The binder covers a mixed surface on its target, a DUF6894 family protein from Hyphomicrobiales. Strands and a neighbouring helix present hydrophobic side chains, while that helix and a nearby loop carry many charged groups, most of them acidic.

Target sequence: MSDTPHSQEDAFGLPPQPPSRRFYFDISDGEKLIVDDTGLELDGLQAAQDEAVRGLSEIAKDALPDGVRRDFIVEVRDEGGRKLLRASLSLTVEKL

Starting design, an 87-residue helical minibinder: SKRREEIKDEARRIRRRPGVTLRDLVEYLKTKPATPKQRRVIEEAEREVEKGESPQISYLFYMLAEAFADDVTVDEAIEWILKRKRQ

Computed backbone of the complex, before any changes:
Amino acid sequence: MSDTPHSQEDAFGLPPQPPSRRFYFDISDGEKLIVDDTGLELDGLQAAQDEAVRGLSEIAKDALPDGVRRDFIVEVRDEGGRKLLRASLSLTVEKL
Amino acid sequence: SKRREEIKDEARRIRRRPGVTLRDLVEYLKTKPATPKQRRVIEEAEREVEKGESPQISYLFYMLAEAFADDVTVDEAIEWILKRKRQ
């Protein structure tokens, strides 16, 4: 038997946690695209989707309607550069 | 445009610098006089720093670099940050 420790069980006797995956969030605000080279370690694609949506809402809130651009897009990539999903948020203001 | 690409390059230089975090950049920029627009970007970045993790870190580095592009240089920011960390 290998002398490798049972590091696959944590201190609470739970099964080992799978490795998290790193996702990259490229953001467009309609004028520019900022490619993410930092990334964020998350538990899977659903978590990455949730973070993309949360990030979009924060960016839209903080960007304020300057009248120039109101379309925000986040594209989520994996470490291999594969595009996994895209989330978008658009704001329209109409004077009546 | 050429200026936007320069700002992207500058933001990438600072965020890729080992030992430099978004919190460090925010701390530095808070030492500068700030317009209401610059202050808003600082506050946005502070909020994300308090969370610890964010999908918009690279975007926020860019937004800060753009907001202060005429007032500070990347080299000044990096120098200030690293000097404080050396103690």

The structures and all effects on binding are computed predictions, presumably reasonable but never measured.

At the start, the binder's first helix meets the target loop between Lys32 and Asp37, and its third helix faces target Glu58, Lys61 and Asp62. The following binder loop and fourth helix cover hydrophobic target residues, including Phe25, Ile27, Ile34 and Ile59. Each variant is made from the current lead, the best design so far, and compared with it.

Mutating binder Gln56 to Phe increases predicted affinity. The glutamine, in the loop before the fourth helix, rests against target Ile59, whereas the phenyl ring lies against Ile27 and Gly55. A nonpolar ring plausibly suits this patch, where glycine leaves room beside the target helix. Elsewhere, binder Glu66 gains a salt bridge to target Lys32, and binder Ser58 loses its hydrogen bond to target Asp36. This variant becomes the current lead.

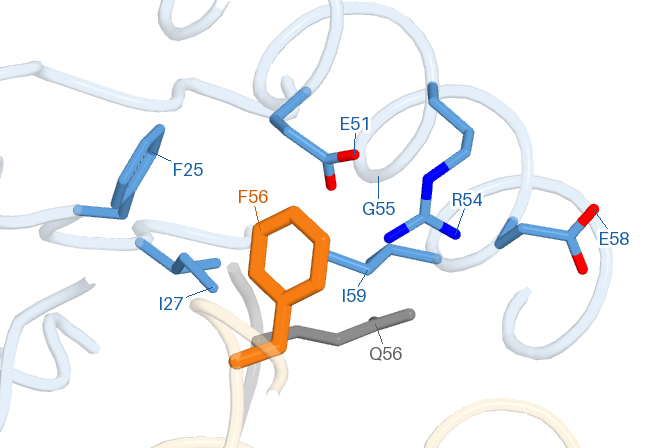
Binder Gln56 to Phe, with the old side chain in gray, the new one in orange, and target residues including Ile27, Gly55 and Ile59 in blue. Each close-up shows one of several predicted models, with close polar atoms joined by dashes; the text counts only contacts that most of the models share.

With Tyr62 to Phe, in the binder's fourth helix, predicted binding is reduced. Both rings lie against target Lys32 and Ile34, so the contacts do not explain why the hydroxyl matters. Tyr62 stays.

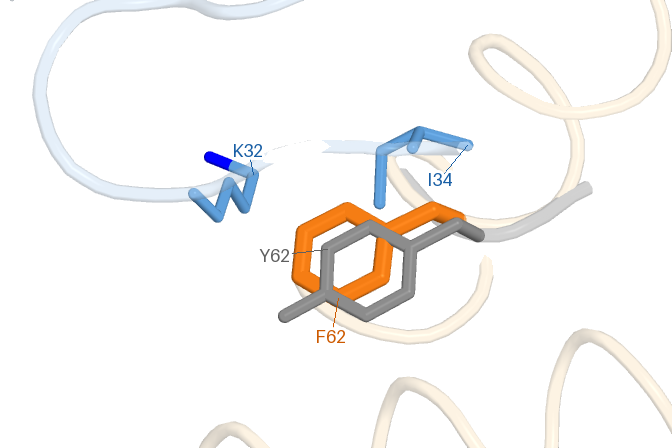
Binder Tyr62 to Phe beside target Lys32 and Ile34.

One turn earlier in that helix, Tyr59 to Phe is inferior by the score. The ring still touches target Ile27, Ile34 and Ile59, but without a hydroxyl it cannot hydrogen bond to Asp29. Tyrosine appears to do two jobs here, covering a hydrophobic patch and satisfying a carboxylate at its edge.

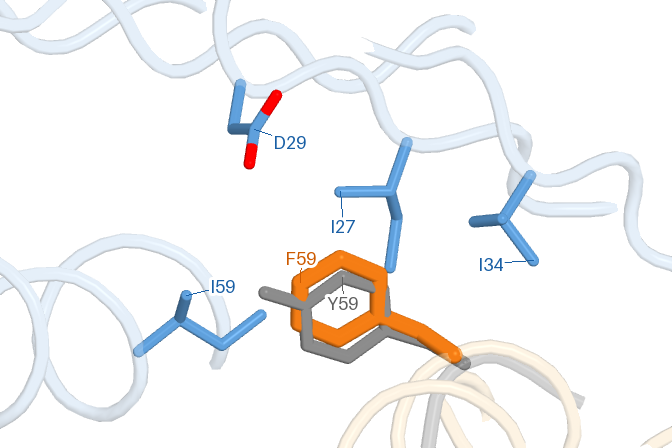
Binder Tyr59 to Phe among target Ile27, Asp29, Ile34 and Ile59.

When Pro55 in the binder loop becomes Tyr, predicted affinity decreases sharply. Proline contacts target Phe25 and Leu40. Tyrosine keeps both and also reaches Glu51 and Gly55, hydrogen bonding to their backbone. The added contacts do not account for the loss, though the large ring may be costly to fit so close to the target helix.

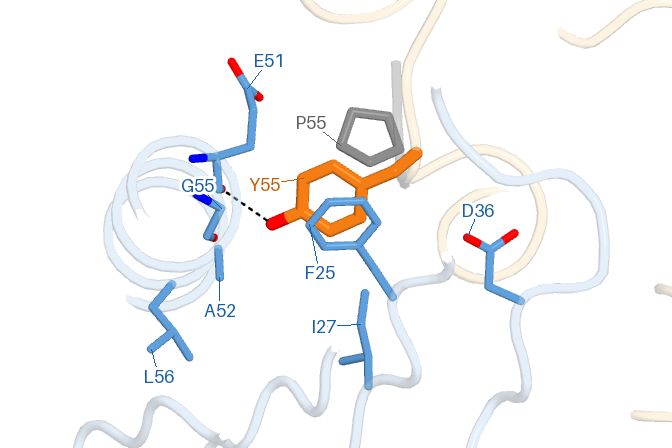
Binder Pro55 to Tyr, with target residues including Phe25, Glu51 and Gly55.

The variant carrying Ile57 to Ala, in the binder's fourth helix, is superior by the score. Neither side chain has a lasting contact with the target, so the effect is probably indirect, perhaps through how the helix settles. Binder Ser58 regains its hydrogen bond to target Asp36 and binder Tyr59 now also packs against target Asp29, while the salt bridge from binder Glu66 disappears. Ala57 joins Phe56 in the current lead.

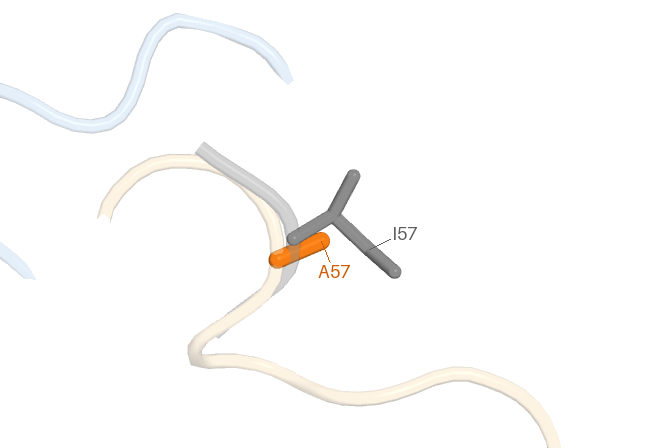
Binder Ile57 to Ala, with no target residue near enough to be drawn.

Changing Arg16 to Leu in the binder's first helix reduces predicted binding. Arginine forms a salt bridge with target Asp37, which the shorter, uncharged leucine only grazes. The bridge between binder Arg47 and target Glu58 is also lost. The acidic target loop seems to favor a positive partner here.

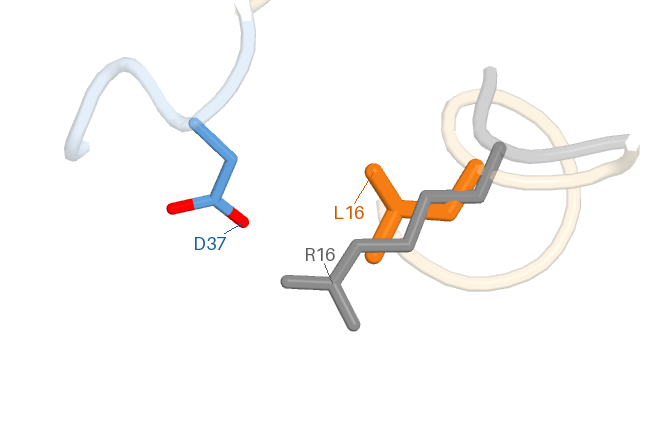
Binder Arg16 to Leu opposite target Asp37.

For binder Tyr59 to Ile, predicted affinity decreases greatly. Isoleucine still meets target Ile27, Ile34 and Ile59, but gives up both the packing and the hydrogen bond with Asp29. Binder Arg4 and Ser58 lose contacts with the target loop as well. Since phenylalanine costs less, in an earlier lead, the aromatic ring probably contributes something beyond holding the hydroxyl.

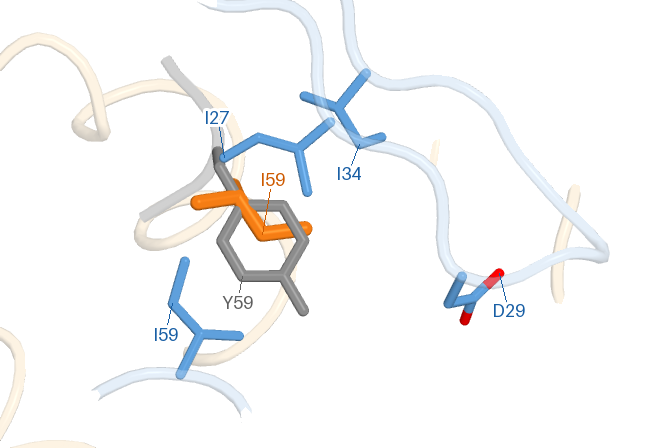
Binder Tyr59 to Ile, surrounded by target Ile27, Asp29, Ile34 and Ile59.

In the binder's third helix, Glu44 to Ser is far inferior by the score. Glutamate lies against target Asp62 despite their like charges, and serine replaces that pairing with a hydrogen bond. The exchange looks favorable, so local contacts do not explain the result, although binder Ser58 does lose its bond to target Asp36. An apparent repulsion is not always safe to remove.

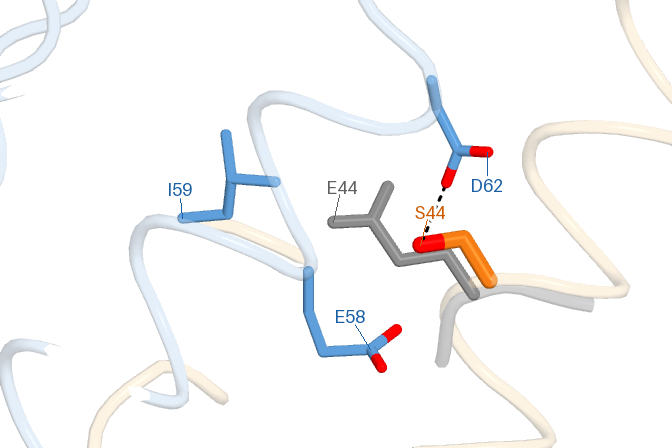
Binder Glu44 to Ser near target Glu58, Ile59 and Asp62.

Mutating binder Pro55 to Phe strongly reduces predicted binding. The ring adds target Ile27, Glu51 and Gly55 to proline's contacts with Phe25 and Leu40. Meanwhile, binder Ser58 and Tyr59 lose their hydrogen bonds to the target, and binder Arg47 loses its bridge to target Glu58. Taken with the tyrosine variant, this suggests that an aromatic ring is too bulky for the position.

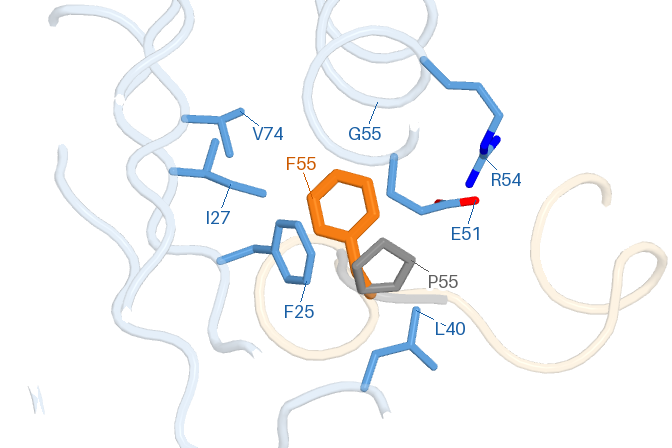
Binder Pro55 to Phe, with target residues including Phe25, Ile27, Leu40, Glu51 and Gly55.

With Lys8 to His in the binder's first helix, predicted affinity decreases. Lysine lies along target Ile34 and hydrogen bonds to the backbone of Leu33, while histidine scarcely reaches either. Binder Arg4 and Ser58 also lose their contacts with the target loop. The length and flexibility of lysine probably let it span this gap.

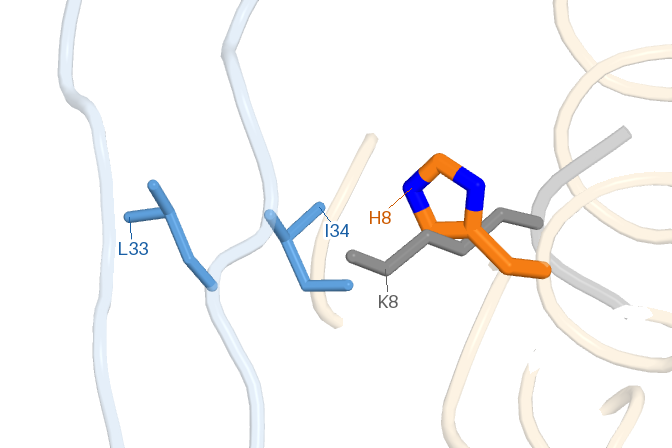
Binder Lys8 to His next to target Leu33 and Ile34.

The charge reversal Glu53 to Arg, in the binder loop, is inferior by the score. Both side chains rest on target Leu40, and no other contact changes, leaving the cause unclear. The current lead keeps its glutamate.

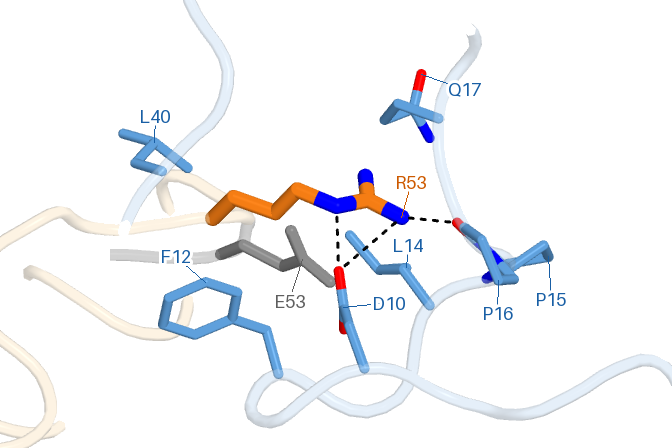
Binder Glu53 to Arg, with the old binder laid onto the new pose, near target Leu40 and residues between Asp10 and Gln17.

When binder Tyr59 becomes Ser, predicted binding is greatly reduced. The variant cannot be placed on the target with confidence, so its contacts cannot be described. Serine has a hydroxyl, but presumably lacks both the reach to bring it to target Asp29 and the surface to cover the neighbouring isoleucines.

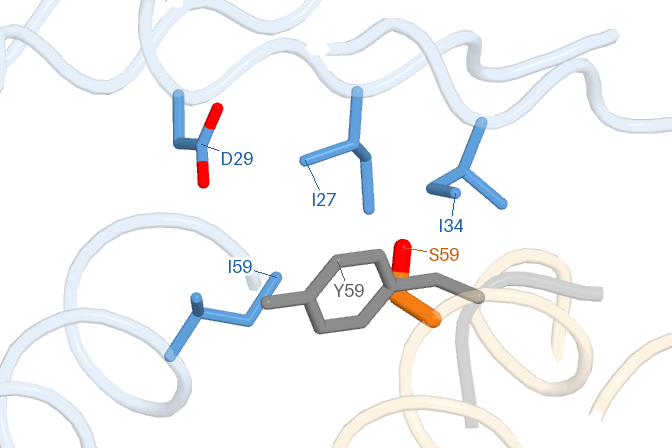
Binder Tyr59 to Ser, shown with target Ile27, Asp29, Ile34 and Ile59.

With binder Pro55 to Ala, predicted binding is improved. Alanine keeps the contact with target Phe25, trades Leu40 for Glu51, and hydrogen bonds to Glu51 through its own backbone. Unlike proline, alanine has a backbone NH to donate. So do tyrosine and phenylalanine, which suggests that the benefit also depends on a small side chain. Ala55 is carried forward with Phe56 and Ala57.

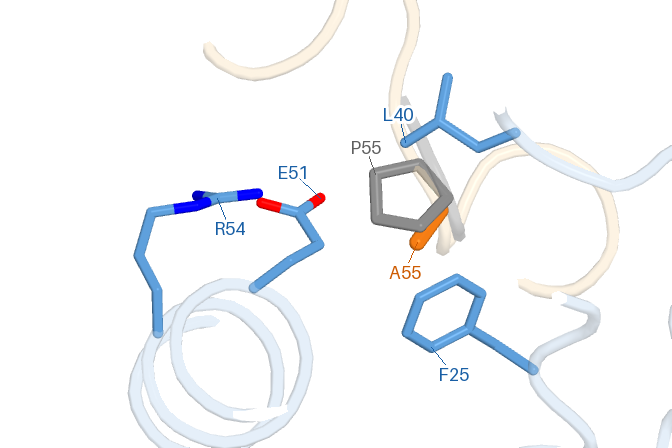
Binder Pro55 to Ala among target Phe25, Leu40, Glu51 and Arg54.

Mutating binder Glu53 to Phe decreases predicted affinity. The ring touches target Leu40, as glutamate does. A hydrophobic partner might seem to suit leucine, but it brings no new steady contact, and the contacts give no reason for the decline.

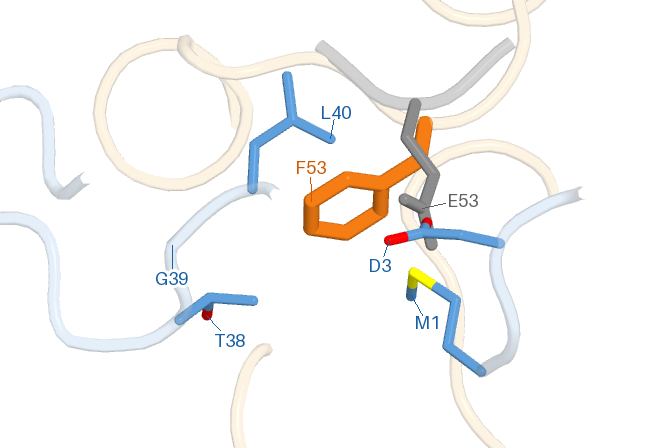
Binder Glu53 to Phe, with target residues including Thr38, Gly39 and Leu40.

At the same binder position, Glu53 to Asn is inferior by the score. The contact with target Leu40 again persists. Because positive, aromatic and neutral polar replacements all fall short, the negative charge may matter, although glutamate shows no salt bridge to the target in the current lead.

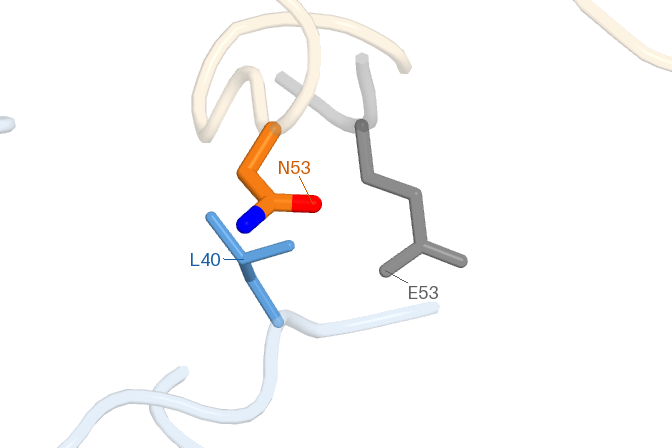
Binder Glu53 to Asn beside target Leu40.

Asp71 to Glu, in another binder loop, leaves predicted binding essentially unchanged. Neither residue keeps in touch with the target, and the mutation preserves the charge while adding only a methylene group. It is not carried forward.

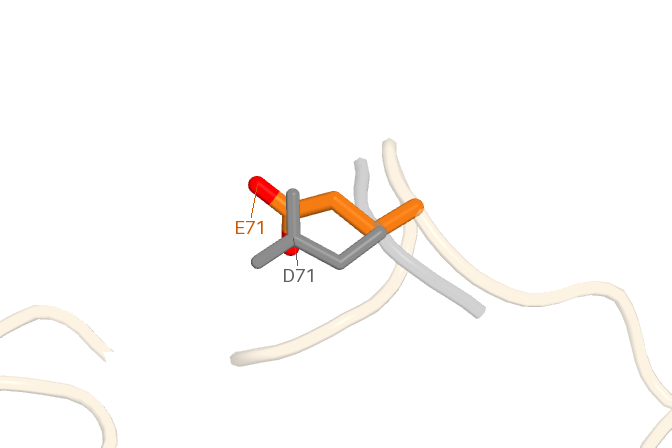
Binder Asp71 to Glu, with no target residue within drawing range.

For Glu48 to Asn in the binder's third helix, predicted affinity decreases. In the current lead, glutamate forms a salt bridge with target Arg54 while lying near target Glu58. Asparagine hardly touches Arg54, and the backbone hydrogen bond from binder Ala55 to target Glu51 is lost too. Those attractions apparently outweigh the nearby like charge, and Glu48 stays.

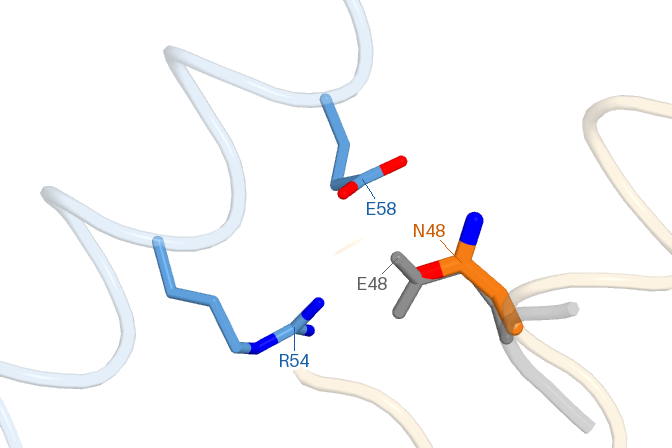
Binder Glu48 to Asn facing target Arg54 and Glu58.

The best design overall combines Gln56 to Phe, Ile57 to Ala and Pro55 to Ala. It is far superior to the start by the score, and its interface is predicted with confidence.

Final sequence: SKRREEIKDEARRIRRRPGVTLRDLVEYLKTKPATPKQRRVIEEAEREVEKGESAFASYLFYMLAEAFADDVTVDEAIEWILKRKRQ

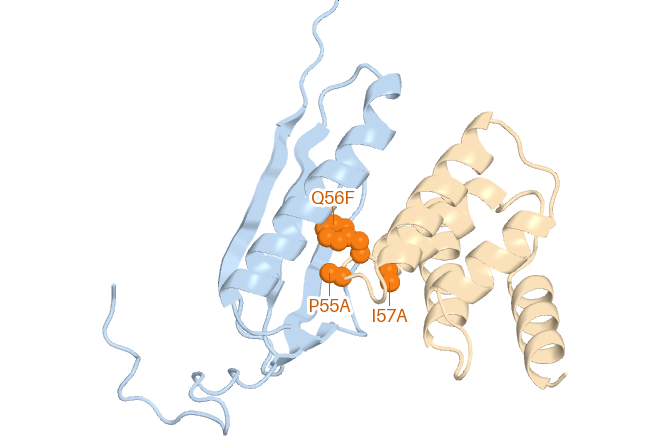
The whole final complex, with the target in pale blue, the binder in pale orange, and the side chains of binder Ala55, Phe56 and Ala57 as orange spheres.

The predictions favor a binder with aromatic residues at the centre of this site. Binder Phe56 ends up against target Ile27, Gly55, Leu56, Ile59 and Val74, while binder Tyr59 covers the adjacent isoleucines and hydrogen bonds to target Asp29. Small side chains are favored beside them, with alanine at binder positions 55 and 57, and tyrosine is preferred over phenylalanine at 62.

Around this centre, the predictions favor long, charged side chains: binder Lys8 for the backbone of target Leu33, binder Arg16 for target Asp37, and binder Glu48 for target Arg54. Binder Arg4, Arg15 and Arg47 also make polar contacts, though no variant tests them. Glutamate is preferred at binder positions 44 and 53 for reasons the contacts do not reveal. The changes most worth avoiding, by their predicted cost, are an aromatic ring at 55, loss of the ring at 59, and serine in place of Glu44.